# Shaping a minibinder against an acyl-CoA dehydrogenase domain

A phenylalanine sits in a loop near the target's C-terminus, offering its aromatic ring to a binder helix. The target is an acyl-CoA dehydrogenase/oxidase C-terminal domain-containing protein from Actinomycetes, and the binder has 63 residues in three helices.

Target: MRREWPQSASSYAQTVSDVVRSLDGVEAARRAEAKPGHRAEVVRPRLEALGALSLDPWGDEEESAAAALAVREAGRAVLPWPLVHVLSVPPPARDDCGGVHLVLGKCTALDHADVVANPAAVDLRDGRVFSVTVDRHRHAPLDPFGCDVRLAGRETGPPLDGAVEMHLLLDAFWVAGALAEAAELALRHARERRQFGVPIGRFGEIRWRIADLLLARDSLDELARYTWWLMQAGQAGRADLLALRVQMVESAQSVLAHTHQILGAMGLCEEHDLAVIDRHLQPVLRRPVGRMGSTALLTGRVRQDGFAALFPVPARPHR

Starting binder: MTEEDKFFLEIMKNILINLAREMKPELDDDEFEKLVSHFKEILEEIKENISEFRREFIEFLRR

That phenylalanine is the target's Phe307. The binder's first helix lies along neighboring target helices, while its second follows the loop. All structures and binding outcomes here come from computation, not experiment. Each round changes the parent sequence, meaning the best binder so far.

## 1. Position 38

Problem: What follows from changing binder histidine 38 to methionine?

Solution: Predicted affinity is far lower, and the parent stays. In helix 2, His38 hydrogen-bonds to the backbone of target Phe307 and Leu310 and rests against Phe307 and Ala308. Methionine cannot donate such bonds, which may explain why the variant has no reliable pose.

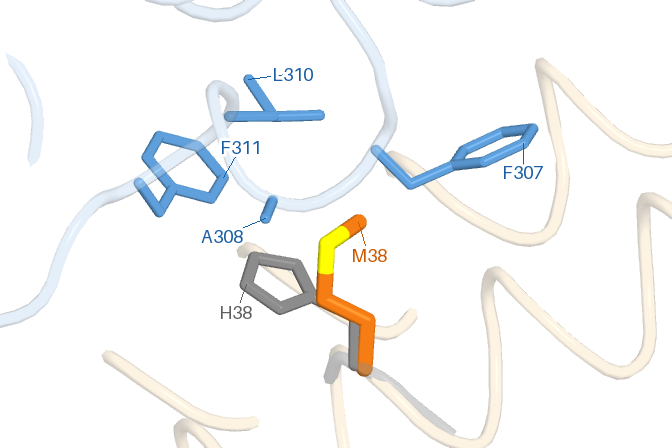
Histidine 38 (old, gray) to methionine (new, orange), overlaid on the parent pose beside target Phe307, Ala308, Leu310 and Phe311 (blue). The close-ups each come from a single predicted structure, whose polar contacts are dashed; the text counts only contacts that most of the models share.

## 2. Position 38 again

Problem: How about binder histidine 38 to leucine?

Solution: This is predicted to be strongly deleterious and is dropped. Again the binder cannot be placed with confidence. Both replacements are nonpolar, suggesting that the target's loop backbone needs a hydrogen-bonding partner.

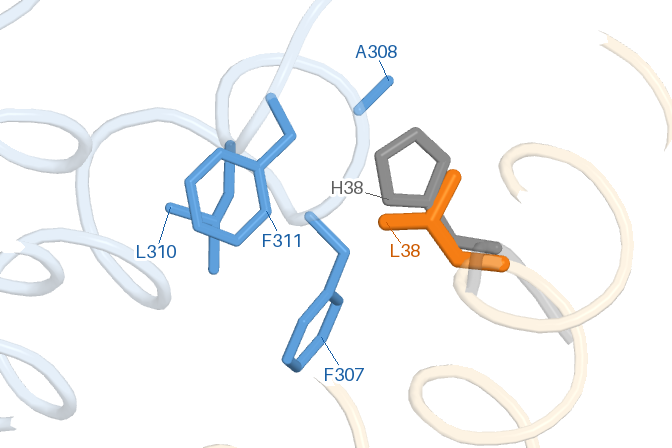
Histidine 38 to leucine, overlaid on the parent pose near target Phe307 and Leu310.

## 3. Positions 23 and 35

Problem: What if binder methionine 23 goes to threonine and leucine 35 to tryptophan?

Solution: The pair is predicted to be very harmful and is discarded. In the parent, helix 1's Met23 reaches target Leu298, Thr299 and Val302, while helix 2's Leu35 meets Phe307. No dependable pose remains. Threonine may be too short or tryptophan too bulky, but their effects cannot be separated.

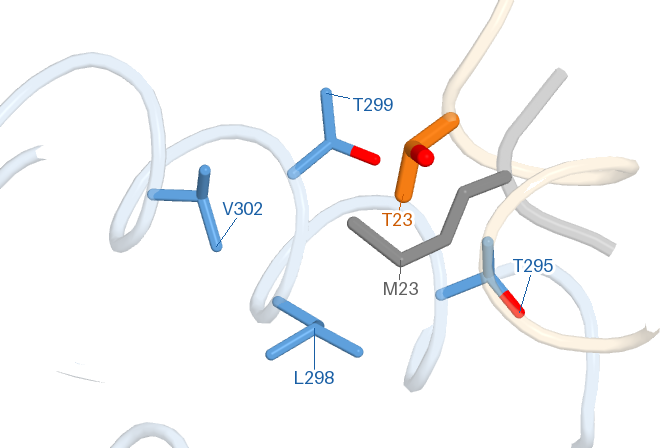
Methionine 23 to threonine, with target Leu298, Thr299 and Val302.

## 4. Positions 31 and 53

Problem: How does the binder take glutamate 31 to aspartate with phenylalanine 53 to asparagine?

Solution: Together they are predicted to be neutral, so the parent stands. In helix 2, the shorter Asp31 keeps the salt bridge to target Arg303 and the contact with Phe307. Asn53 gives up phenylalanine's packing against target Tyr226, Trp229 and Pro314. The pose shifts and binder Phe57 leaves Arg225 and Trp229, so this arrangement seems dispensable.

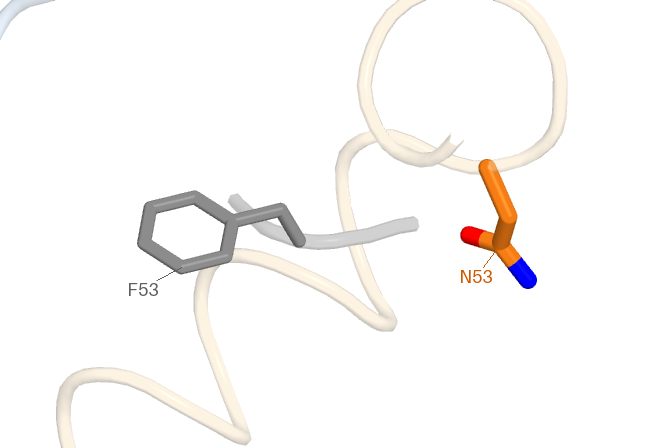
Phenylalanine 53 to asparagine, with the old binder overlaid on the new pose.

## 5. Position 31

Problem: What does binder glutamate 31 to methionine do?

Solution: Predicted affinity is about the same, and the parent remains. Methionine still touches target Phe307 but loses the salt bridge to Arg303. Apparently the charge is optional here.

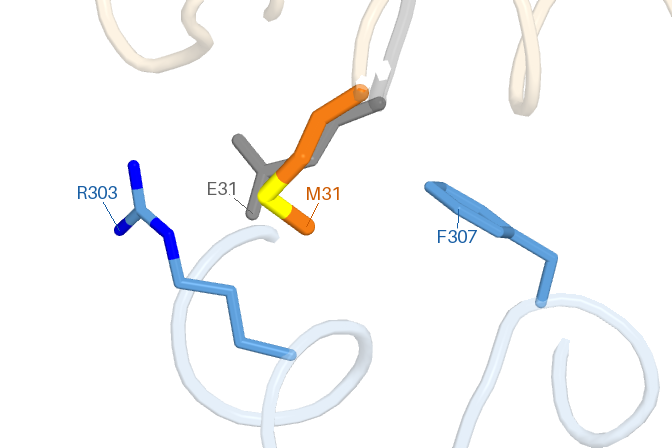
Glutamate 31 to methionine, with target Arg303 and Phe307.

## 6. Position 27

Problem: What happens with binder leucine 27 to glutamate?

Solution: Predicted affinity falls steeply, and the substitution is rejected. Leu27, in the loop after helix 1, leans on target Thr299. The variant's placement is uncertain, perhaps because a charged group is costly to shield from water there.

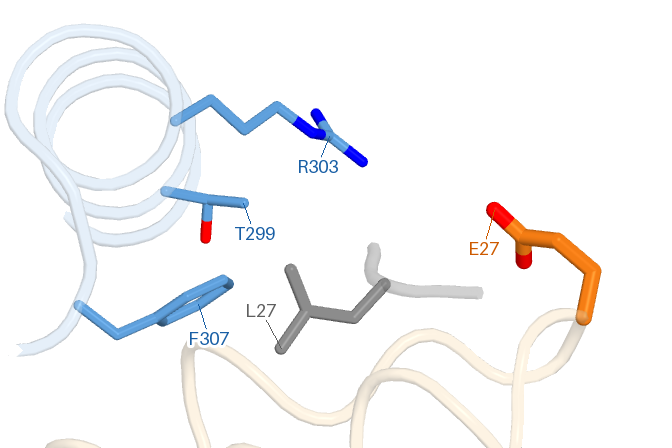
Leucine 27 to glutamate, overlaid on the parent pose near target Thr299, Arg303 and Phe307.

## 7. Position 59

Problem: What comes of binder glutamate 59 to proline?

Solution: It is predicted to be beneficial and enters the parent sequence. The helix 3 glutamate has no lasting target contact, whereas proline nestles against Arg225. The pose shifts, with binder Phe53 and Phe60 leaving target Trp229. Proline restricts the backbone, so the gain may come from reseating the binder's tail.

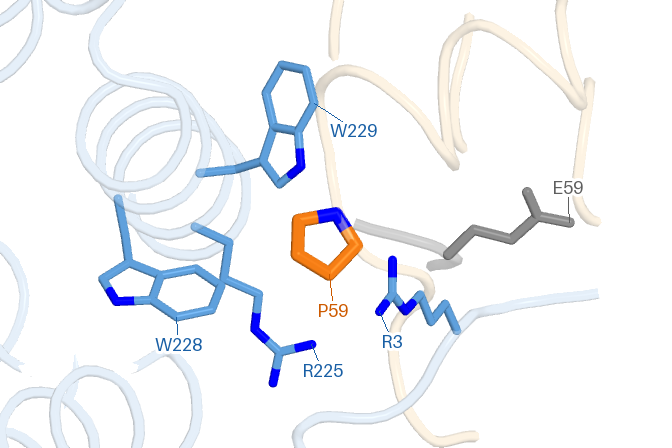
Glutamate 59 to proline near target Arg225 and Trp229, with the old binder overlaid on the new pose.

## 8. Positions 8 and 14

Problem: How do binder phenylalanine 8 to leucine and asparagine 14 to threonine fare?

Solution: These helix 1 substitutions are predicted to be harmless but bring no gain, and are left behind. Phe8 only grazes target Glu222, and leucine finds no stable partner. Thr14 retains contact with target Leu215 but loses the hydrogen bond to Ser219. Binder Ile11 now touches that serine, possibly compensating.

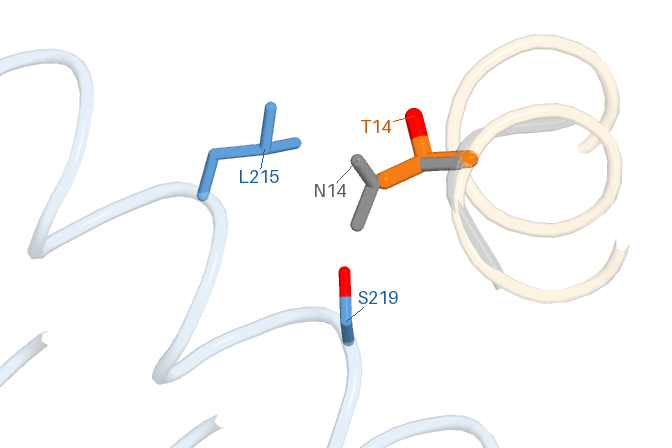
Asparagine 14 to threonine, with target Leu215 and Ser219.

## 9. Position 58

Problem: Does binder isoleucine 58 to leucine matter?

Solution: The prediction is neutral, leaving the parent in place. Both helix 3 side chains lie against target Tyr226, which seems indifferent to their branching.

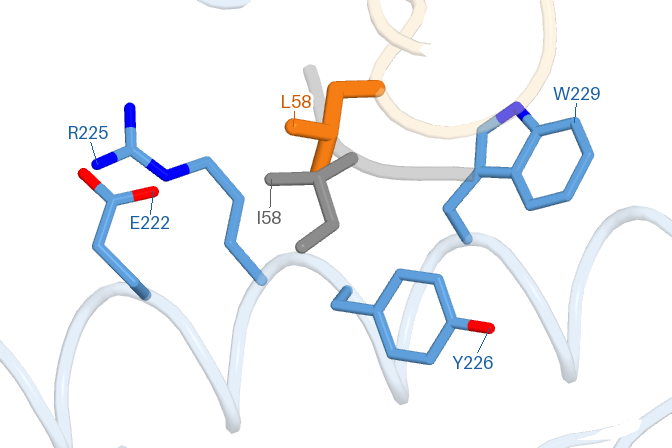
Isoleucine 58 to leucine, with target Arg225, Tyr226 and Trp229.

## 10. Positions 7 and 61

Problem: What about binder phenylalanine 7 to arginine plus leucine 61 to tyrosine?

Solution: Predicted affinity is much higher, and both carry forward. In helix 1, Phe7 rests on target Asp218, whereas arginine forms a salt bridge with it and lies against Leu215. In helix 3, Leu61 only brushes target Glu222, while tyrosine packs against Pro314. Charge pairing and ring packing are both plausible contributors, but neither is tested alone.

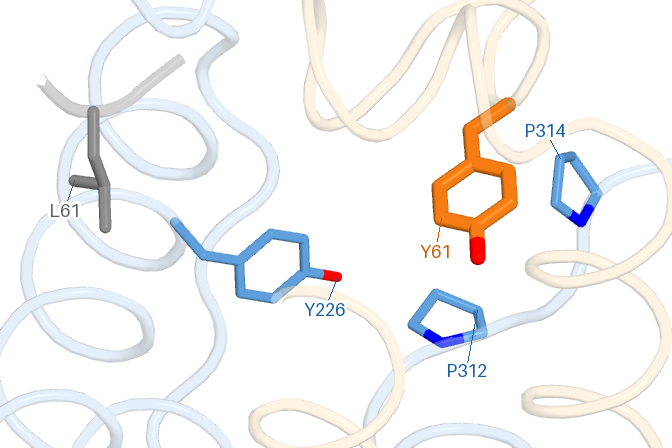
Leucine 61 to tyrosine near target Tyr226, Pro312 and Pro314, with the old binder overlaid on the new pose.

## 11. Position 22

Problem: How does binder glutamate 22 to proline turn out?

Solution: It is predicted to be helpful and joins the parent. In helix 1, Glu22 touches target Val246 and forms a salt bridge with Arg291, but sits near the like-charged Glu250. Proline merely skims these residues. Binder Arg21 now pairs with Glu250, Asn18 meets Gln247 and Ile15 meets Glu222. Relieved repulsion and these new contacts may outweigh the lost bridge and proline's usual cost in a helix.

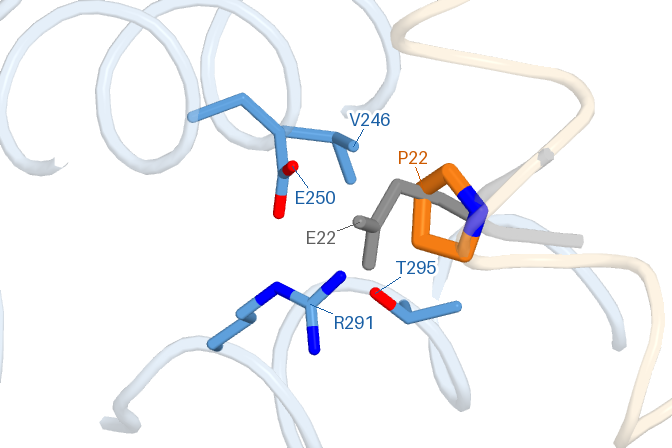
Glutamate 22 to proline, with target Val246, Glu250 and Arg291.

## 12. Position 60

Problem: What is the effect of binder phenylalanine 60 to glycine?

Solution: Predicted affinity hardly moves, and the parent is retained. Glycine gives up the ring's contacts with target Tyr226 and Phe311, and binder Phe57 loses a backbone hydrogen bond to target Met1. Binder Ile58 settles against Trp229, hinting that helix 3 has alternative ways to pack.

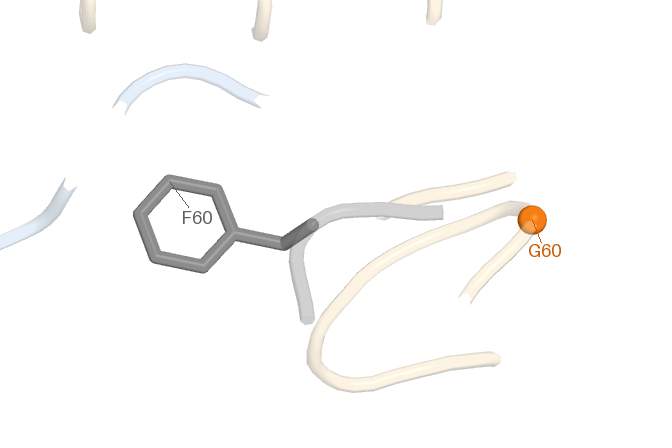
Phenylalanine 60 to glycine, with the old binder overlaid on the new pose.

## 13. Position 26

Problem: Where does binder glutamate 26 to phenylalanine lead?

Solution: It is predicted to be neutral and is not adopted. At the end of helix 1, both residues touch target Ala296 and Thr299, and the ring adds Thr295. The backbone hydrogen bond to Arg303 survives, which may explain the tolerance.

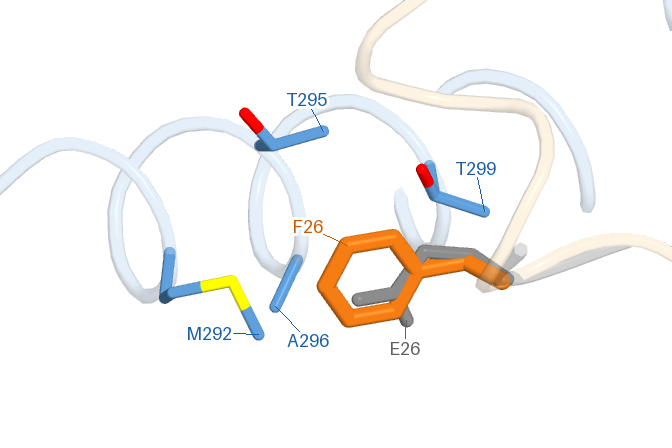
Glutamate 26 to phenylalanine, with target Thr295, Ala296 and Thr299.

## 14. Position 58 again

Problem: What does binder isoleucine 58 to leucine do in the current parent?

Solution: Predicted affinity is essentially unchanged, so isoleucine stays. Ile58 now has no consistent target contact, and leucine only grazes Trp229, probably too lightly to matter.

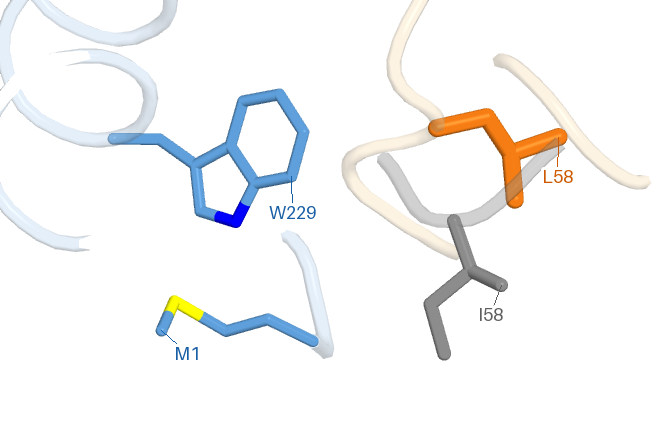
Isoleucine 58 to leucine, with target Met1 and Trp229.

## 15. Position 10

Problem: And binder glutamate 10 to glutamine?

Solution: It is predicted to be harmless, without displacing the parent. Either helix 1 side chain rests on target Leu215, a contact needing no charge. Elsewhere, binder Arg21 loses its bridge to target Glu250, while Glu48 gains one to Arg316.

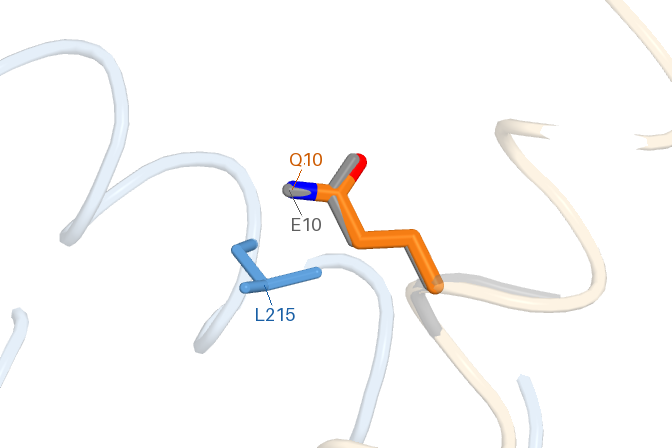
Glutamate 10 to glutamine, with target Leu215.

## 16. Position 34

Problem: What results from binder lysine 34 to phenylalanine?

Solution: The predicted effect is neutral, and the parent holds. Helix 2's lysine already lies against target Phe307. The ring keeps that contact and adds Ala308, but binder Met23 slips off Val302, perhaps offsetting the addition.

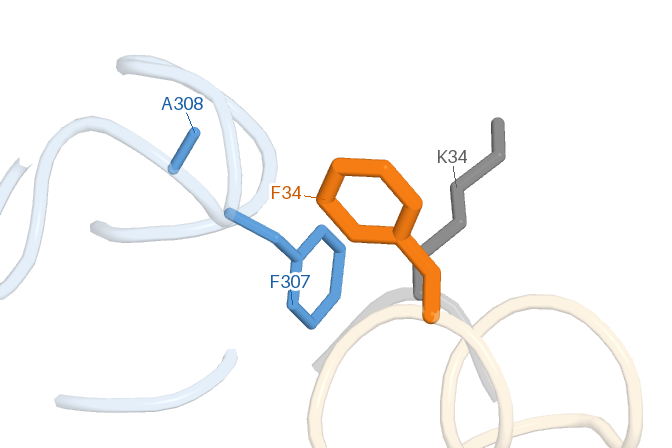
Lysine 34 to phenylalanine, with target Phe307 and Ala308.

## 17. Positions 11 and 14

Problem: What if binder isoleucine 11 goes to asparagine and asparagine 14 to methionine?

Solution: The pair is predicted to be highly deleterious and is set aside. In helix 1, Ile11 packs against target Asp218 and Glu222, while Asn14 touches Leu215 and hydrogen-bonds to Ser219. The variant has no trustworthy pose. Round 8 tolerates losing that hydrogen bond, so suspicion falls on lost isoleucine packing or methionine's bulk, though neither is isolated.

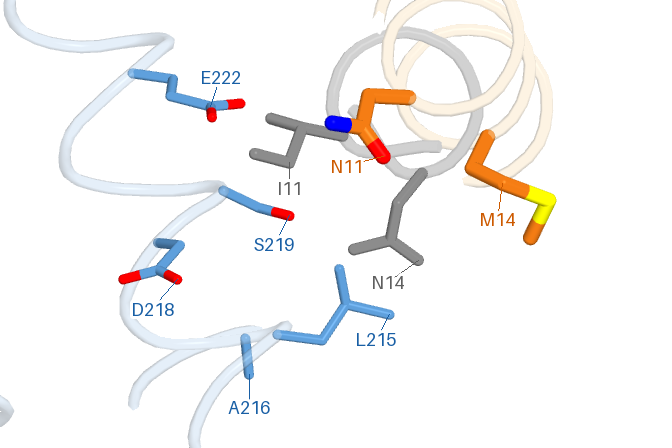
Isoleucine 11 to asparagine and asparagine 14 to methionine, with target Leu215, Asp218, Ser219 and Glu222.

## What this target wants

The best design comes from round 11 and carries Arg7, Pro22, Pro59 and Tyr61. Its predicted affinity is far higher than the starting binder's, and its interface is modelled with confidence.

Final binder: MTEEDKRFLEIMKNILINLARPMKPELDDDEFEKLVSHFKEILEEIKENISEFRREFIPFYRR

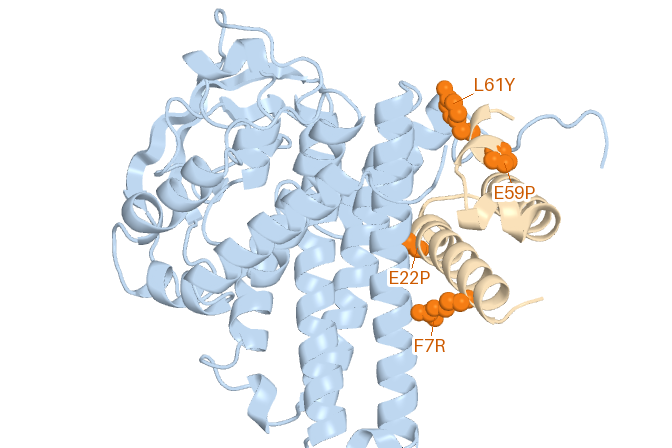
The final complex, with the target pale blue, the binder pale orange and the changed side chains as orange spheres.

Along binder helix 1, the predictions favor hydrophobic packing from Ile11 and Met23, followed by Leu27 in the loop. Ile15 and Leu19 also line this face, though neither is varied. Arg7 suits target Asp218, with its gain shared with Tyr61, and proline is preferred to glutamate at position 22, near target Glu250.

On helix 2, they favor His38 as a hydrogen-bonding partner for the target's loop backbone, with Leu35 against Phe307. Binder positions 10, 26, 31 and 34 accept different chemistry. Helix 3 benefits from Pro59 and tolerates changes at 58 and 60.

The predictions argue against methionine or leucine at binder position 38, glutamate at 27, and the pairings of Thr23 with Trp35 and Asn11 with Met14.